Engineer: The target is a bacterial SCP2 domain-containing protein: MYENAKQVFEEKIATKIKTDPSKAKAIGALVVFHITGAQQGDWTLDCSKEPAILAEGGTEGAKVEVTMSEEDFVKLANGGLNPQMAFLGGKLKVKGDMGLAIKLGQILT

The starting design is a nanobody: QVQLQESGGGLVQAGGSLRLSCAASGSSGRIKTWGWYRQAPGKQRELVAVIEDGVPAYADSVKGRFTISRDNAKNTVYLQMDSLRPEDTAVYYCNANLEQPPFPLYWGQGTQVTVSS

The two are predicted to dock like this:
Amino acid sequence: MYENAKQVFEEKIATKIKTDPSKAKAIGALVVFHITGAQQGDWTLDCSKEPAILAEGGTEGAKVEVTMSEEDFVKLANGGLNPQMAFLGGKLKVKGDMGLAIKLGQILT
Amino acid sequence: QVQLQESGGGLVQAGGSLRLSCAASGSSGRIKTWGWYRQAPGKQRELVAVIEDGVPAYADSVKGRFTISRDNAKNTVYLQMDSLRPEDTAVYYCNANLEQPPFPLYWGQGTQVTVSS
């Protein structure tokens, strides 16, 4: 079980893009995550590159921006929160291309 | 592989009702989450409703008018659409997320709903 957003990015997501690059390739675009709360921070996943590049820090020009609290983000990564339920409930906010956001859920879970 | 097939679309007058169905067939696996999306011409696909473990949630635009339900024995999800408006005109898509890793997500091919004034 992951305990914080940094672990989720550096362990779960980094591993997923390395071992199953097809999911990131299907997104094919720049994604920014805005994580709020105690360990707030931005993360960039650049799926326009092969292999996809994960970096701490935000950037401009993302096709999709996702905003979640750290608590909810960690819960989602641990299988305790469904991305669609989180979206309808306001715990997961999306700015930009919704079609790509749906595909992004396959990397996060 | 799971295949999803929507049905129940069609032409209906404003104020009317339709019930959409989406049946899953193919390989075994428990479906944890069903969703309904819609896409109108020139617009992005939007999430309409989701049901996970029997708990539904709805987009604000359809609350009180649409009801999502499921029948686990038939591997089928339904969307009851009441008090339909011309703005509800769209292709409606179901999707399903399996319960087991790697939690694959499957999409149906869509069914057209047209609401005339």

How does it sit on the target?

Analyst: Every structure and effect here comes from a computed prediction of the interface, not a measurement. Numbering runs sequentially along each chain, without an antibody scheme.

The binder uses both framework and loops. Its framework L47 and CDR2 residues V50 and A57 cover a helical patch made of target Q84, M85, F87 and L88. Binder T33 and E52 hydrogen-bond to target N82, and binder Y37 to target Q84. Framework Y37 and W107 rest on target I102, framework Q44 bonds to the backbone of target M98, and L105 in CDR3 lies against target Q106.

Engineer: The first mutant is T33Y+A59F. In CDR1, T33 bonds to target N82, while A59 in CDR2 grazes target L88. Which way does predicted affinity move?

Analyst: Sharply downward. No reliable pose emerges, so there are no new contacts to read. Either aromatic ring may be too large for the space it inherits. The start remains the working design.

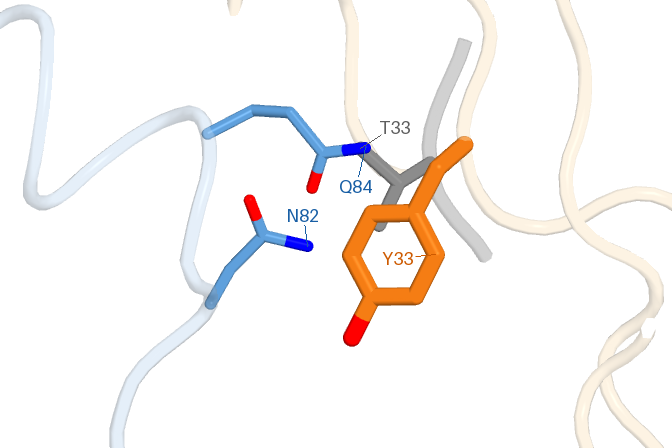
T33Y is shown near target N82 and Q84, with the old side chain gray, the new one orange and target residues blue. These views use one predicted model apiece and draw its polar contacts as dashes; the text goes by what most predictions agree on, which may be fewer bonds.

Engineer: T33V+L105Q replaces that threonine and the leucine lying against target Q106. Do we lose affinity?

Analyst: No, predicted affinity is about the same, and the working design stays. V33 only brushes target N82, binder E52 loses its bond to that residue, and Q105 skims target I102 and Q106. Valine is close to threonine in size, so fit may matter more here than the hydrogen bonds.

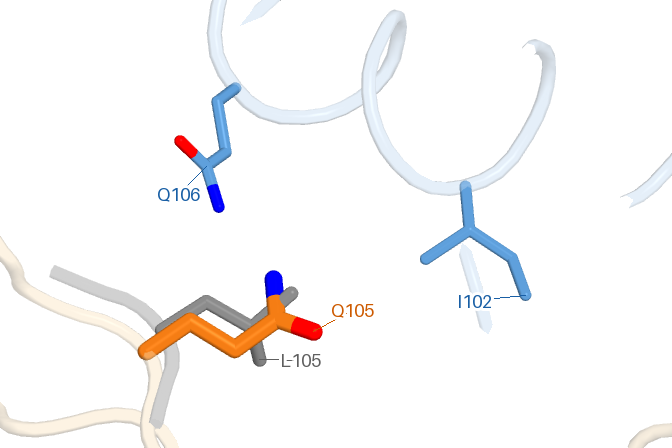
L105Q is shown with target I102 and Q106.

Engineer: T33R+F103H changes the same partner of target N82, plus a CDR3 phenylalanine that grazes target T109. Keep or toss?

Analyst: Toss; predicted binding is far worse, and the binder has no dependable placement. A long, charged arginine may not fit where threonine does, though the histidine could also contribute.

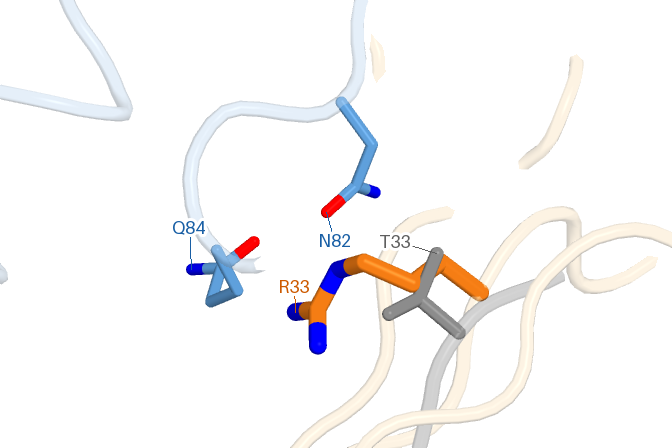
T33R is shown with target N82 and Q84.

Engineer: In V50L+A59Q, the old valine sits against target Q84, M85 and L88, and the alanine just reaches that L88. What is the predicted binding consequence?

Analyst: Decline. It is a large one, with no trustworthy pose. Leucine keeps the hydrophobic character, so perhaps the site is too snug for it, or the larger, polar glutamine sits badly beside target L88.

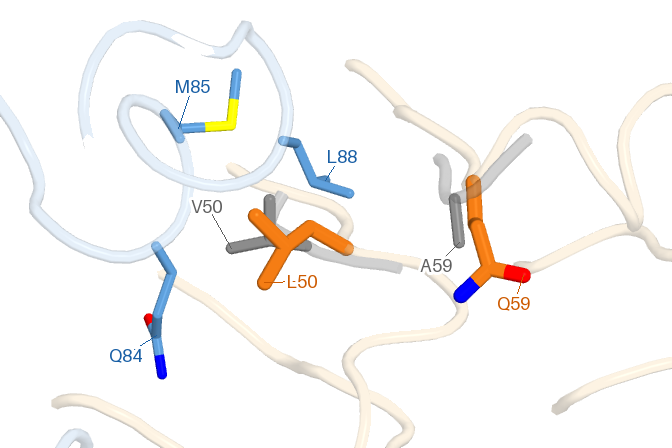
V50L+A59Q is shown with target Q84, M85 and L88.

Engineer: Q100N+P102G replaces two CDR3 residues with no consistent target contact. Is it positive, negative or null for affinity?

Analyst: Positive, by the prediction, and it becomes the working design. N100 still makes no steady contact, G102 brushes target T109, and binder T33 loses its bond to target N82. These contacts don't explain the gain. Exchanging rigid proline for glycine may let the loop settle more comfortably.

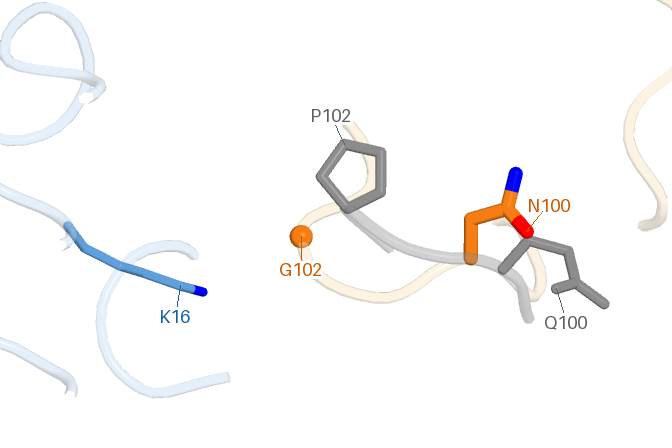
Q100N+P102G is shown with target K16.

Engineer: With A57I+L105H, we replace an alanine resting on target M85 and L88 and the leucine on target Q106. Where does predicted affinity go?

Analyst: Downward, so neither is kept. I57 retains the alanine's contacts and adds target G89, but H105 has no stable partner. Binder E52 shifts from target N82 to M85, and binder Q44 loses a bond to the backbone of target G96. The bulkier isoleucine may nudge the binder out of position, or the lost leucine contact may matter.

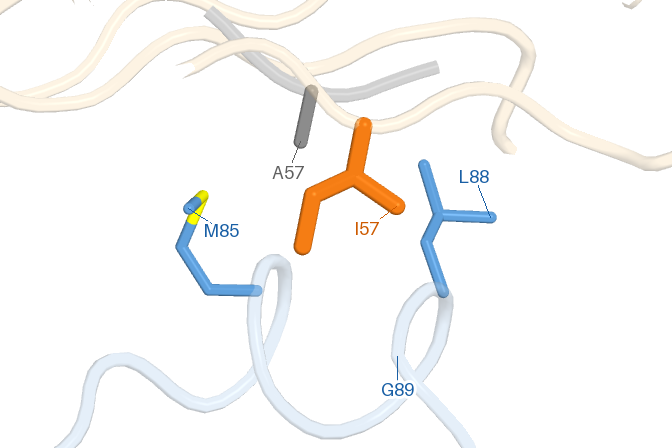
A57I is shown with target M85, L88 and G89.

Engineer: Binder T33 now only skims target N82 and Q84, and G102 brushes target T109. If we make T33L+G102P, do we lose affinity?

Analyst: Yes, predicted affinity falls steeply, and no convincing pose remains. The starting design docks with proline at 102, which casts suspicion on leucine's size at 33, although this pair doesn't separate the two.

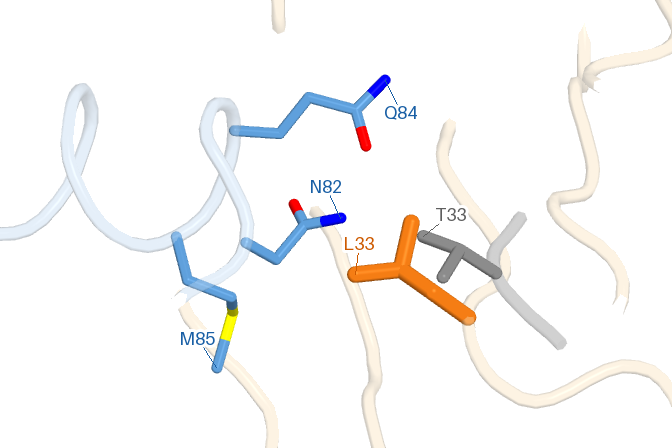
T33L is shown with target N82, Q84 and M85.

Engineer: Take P101G+F103Y. The proline has no lasting contact, and the phenylalanine now lightly touches target Q106. Keep or toss?

Analyst: Keep; predicted binding improves, making this the working design. G101 has no steady contact either, but Y103 lies against target P83, Q84, G105 and T109, and its backbone bonds to that of target Q106. A more flexible loop may let the ring reach this surface, so the gain needn't come from the hydroxyl.

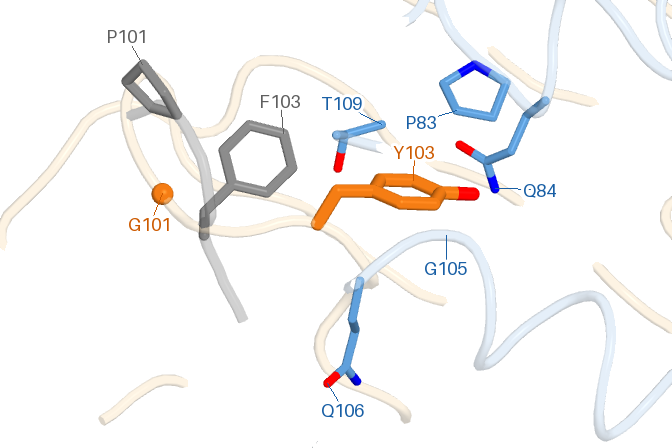
P101G+F103Y is shown with target P83, Q84, G105, Q106 and T109, with the old binder laid onto the new pose.

Engineer: T33V+V55A alters light contacts, the threonine's with target N82 and Q84 and the CDR2 valine's with target M85. A verdict on the predicted effect on binding?

Analyst: None. The result is about level, so neither is carried forward. V33 settles against target N82, and A55 still grazes target M85. Binder E52 loses its bond and packing with target N82, so one contact may simply substitute for another.

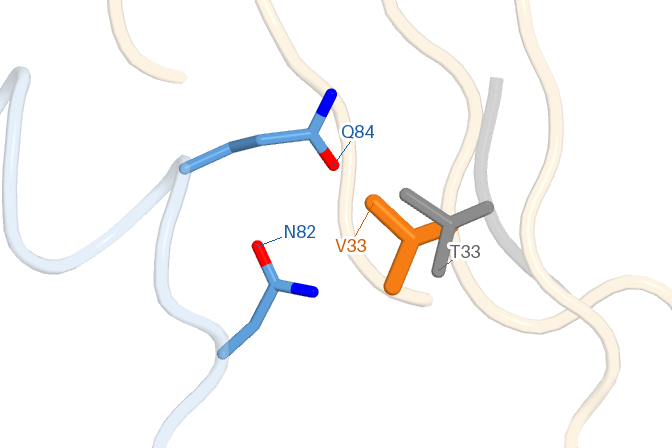
T33V is shown with target N82 and Q84.

Engineer: In P56Y+N95A, the CDR2 proline has no regular partner, and the CDR3 asparagine just reaches target Q84. How do you rate it for affinity?

Analyst: Negative, most likely, as it is predicted to bind worse. Y56 brushes target M85, and A95 loses touch with the target. Binder G102 gains a backbone bond to target Q84 and binder P104 packs there too, but binder V50 comes off target L88. The new loop contacts may not repay that lost hydrophobic packing.

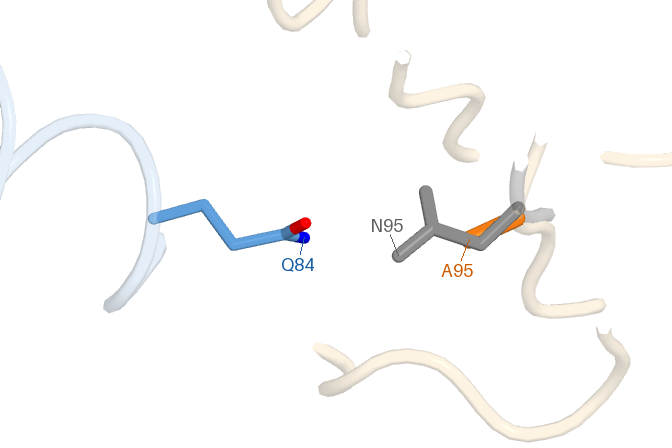
N95A is shown with target Q84.

Engineer: Y103F+P104D replaces the tyrosine spanning target P83, Q84, G105 and T109, and a proline skimming target I102 and Q106. Which direction does predicted affinity take?

Analyst: It roughly stays put, and the working design is unchanged. F103 covers the same surface, packing against target Q106 in place of the backbone bond, and D104 forms a salt bridge with target K23. The ring seems more important than its hydroxyl, though the salt bridge could mask a loss.

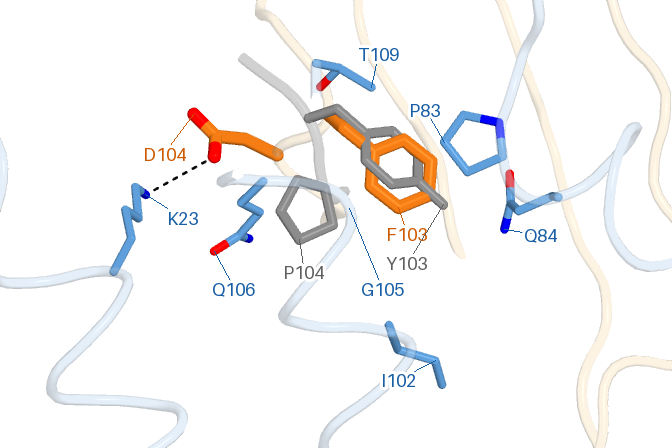
Y103F+P104D is shown with target K23, P83, Q84, I102, G105, Q106 and T109.

Engineer: Binder G35 grazes target Q84, and binder E52 lies against target N82 and bonds to it. Does G35H+E52L cost affinity?

Analyst: Yes, predicted affinity drops a long way. H35 presses on target Q84, while L52 rests on target M85 and leaves N82. Leucine cannot replace the hydrogen bond, but both T33V mutants lose that bond harmlessly, so crowding by histidine or some other cost of removing glutamate seems likelier.

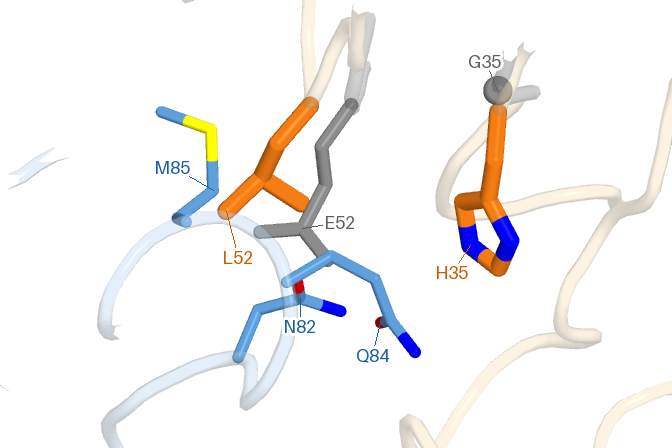
G35H+E52L is shown with target N82, Q84 and M85.

Engineer: A59W+Y103S changes the alanine at the edge of target L88 and the tyrosine lying across target P83, Q84, G105 and T109. Keep or toss?

Analyst: Toss; modelled binding worsens greatly. W59 packs against target F87 and L88, but S103 manages only faint contact with target Q106 and T109. Losing the ring is a plausible cause, though every mutant that enlarges binder A59 has also fared badly.

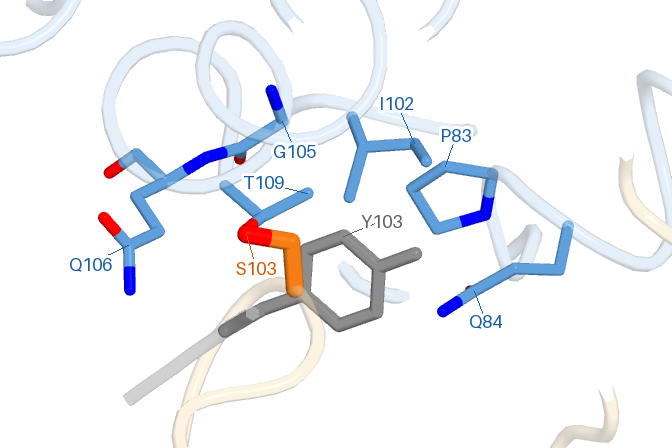
Y103S is shown with target P83, Q84, I102, G105, Q106 and T109.

Engineer: For R30Y+L105N, neither the CDR1 arginine nor, in this working design, the leucine holds a steady contact. The predicted consequence for binding?

Analyst: Improvement. This becomes the working design. Y30 has no consistent contact and N105 only brushes target Q106, yet binder T33 regains its bond to target N82 and binder N97 gains one to target Q84. The benefit may be indirect, through loop positioning, and can't be assigned to either replacement alone.

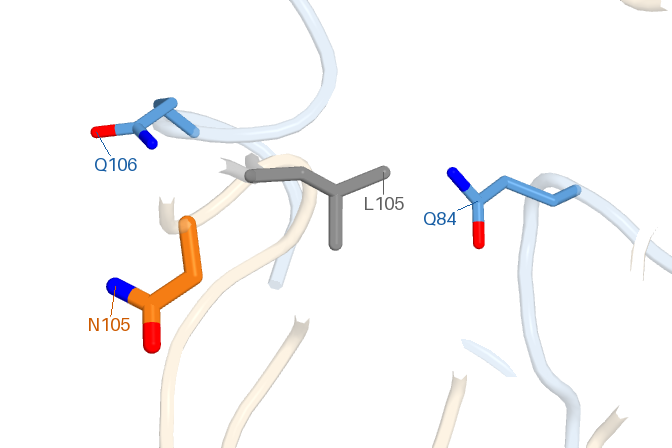
L105N is shown with target Q84 and Q106.

Engineer: In A57G+P104E, the alanine rests on target M85 and L88, and the proline's backbone bonds to target Q106. Positive, negative or null for affinity?

Analyst: Negative, according to the prediction. G57 hardly reaches those two residues, and E104 only grazes target Q106. Binder Y103 gains packing there, but binder N97 loses its bond to target Q84. Alanine's methyl group probably fills useful space, and proline may help shape the loop.

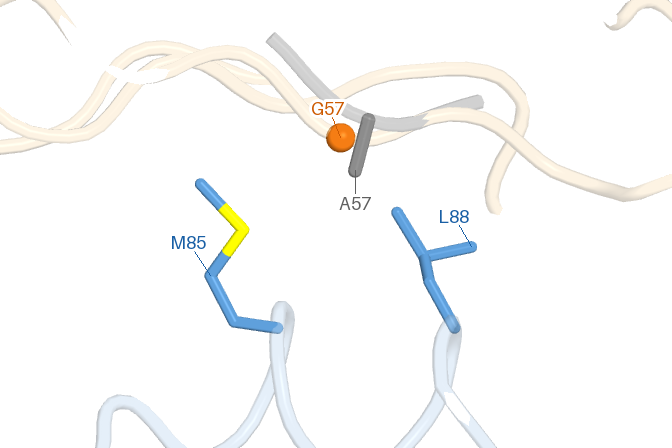
A57G is shown with target M85 and L88.

Engineer: V50S+P104S replaces the valine on target Q84, M85 and L88, and that same proline bonded to target Q106. Which way does predicted affinity move?

Analyst: Far downward, with no reliable pose to inspect. Small, polar serine is probably a poor substitute for valine against methionine and leucine, although the change at binder 104 may add to the damage.

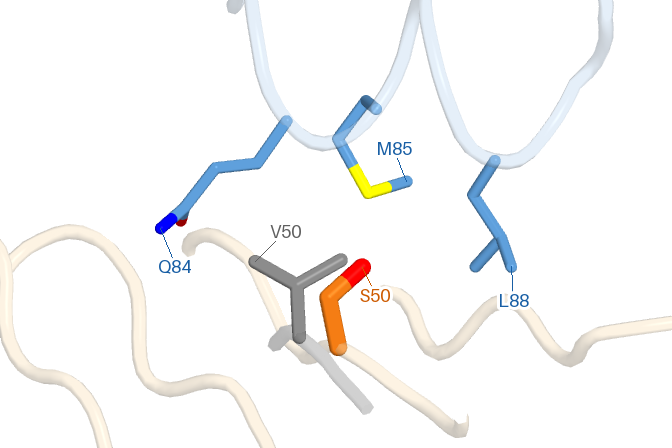
V50S is shown with target Q84, M85 and L88.

Engineer: Which design comes out best overall?

Analyst: The one carrying R30Y+Q100N+P101G+P102G+F103Y+L105N. It is predicted to bind far better than the start, with a confidently modelled interface. Its sequence is: QVQLQESGGGLVQAGGSLRLSCAASGSSGYIKTWGWYRQAPGKQRELVAVIEDGVPAYADSVKGRFTISRDNAKNTVYLQMDSLRPEDTAVYYCNANLENGGYPNYWGQGTQVTVSS

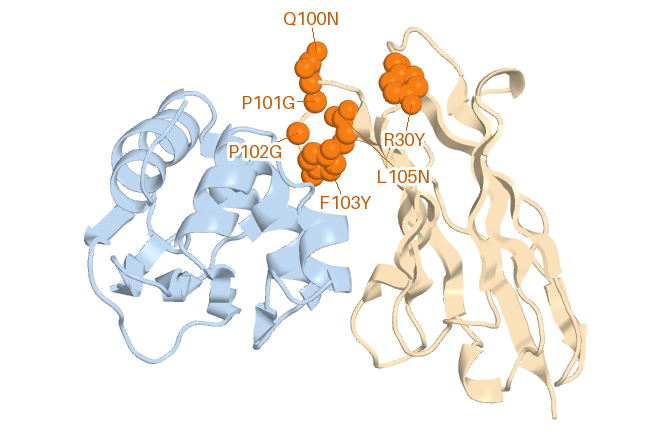
The final complex is shown with the target pale blue, the binder pale orange and the side chains that differ from the start as orange spheres.

Engineer: So what does this target want from a binder?

Analyst: The predictions favor keeping binder L47, V50 and A57 as a close-fitting hydrophobic cover for target M85, F87 and L88, with aromatic Y37 and W107 on target I102 and Q44 at the backbone of target M98. Polar partners sit alongside: binder T33 and E52 for target N82, and binder Y37, N95 and N97 for target Q84. In CDR3, they favor glycines at 101 and 102 followed by an aromatic ring at 103, which lies on target P83 and T109 while the backbone at binder 103 and 104 bonds to target Q106.

Because the replacements come in pairs, the cautions are inferences. The predictions favor nothing larger than threonine or valine at binder 33, small residues at 35 and 59, and glutamate at 52. They disfavor losing the ring at 103, and either enlarging or shrinking the side chains at 50 and 57.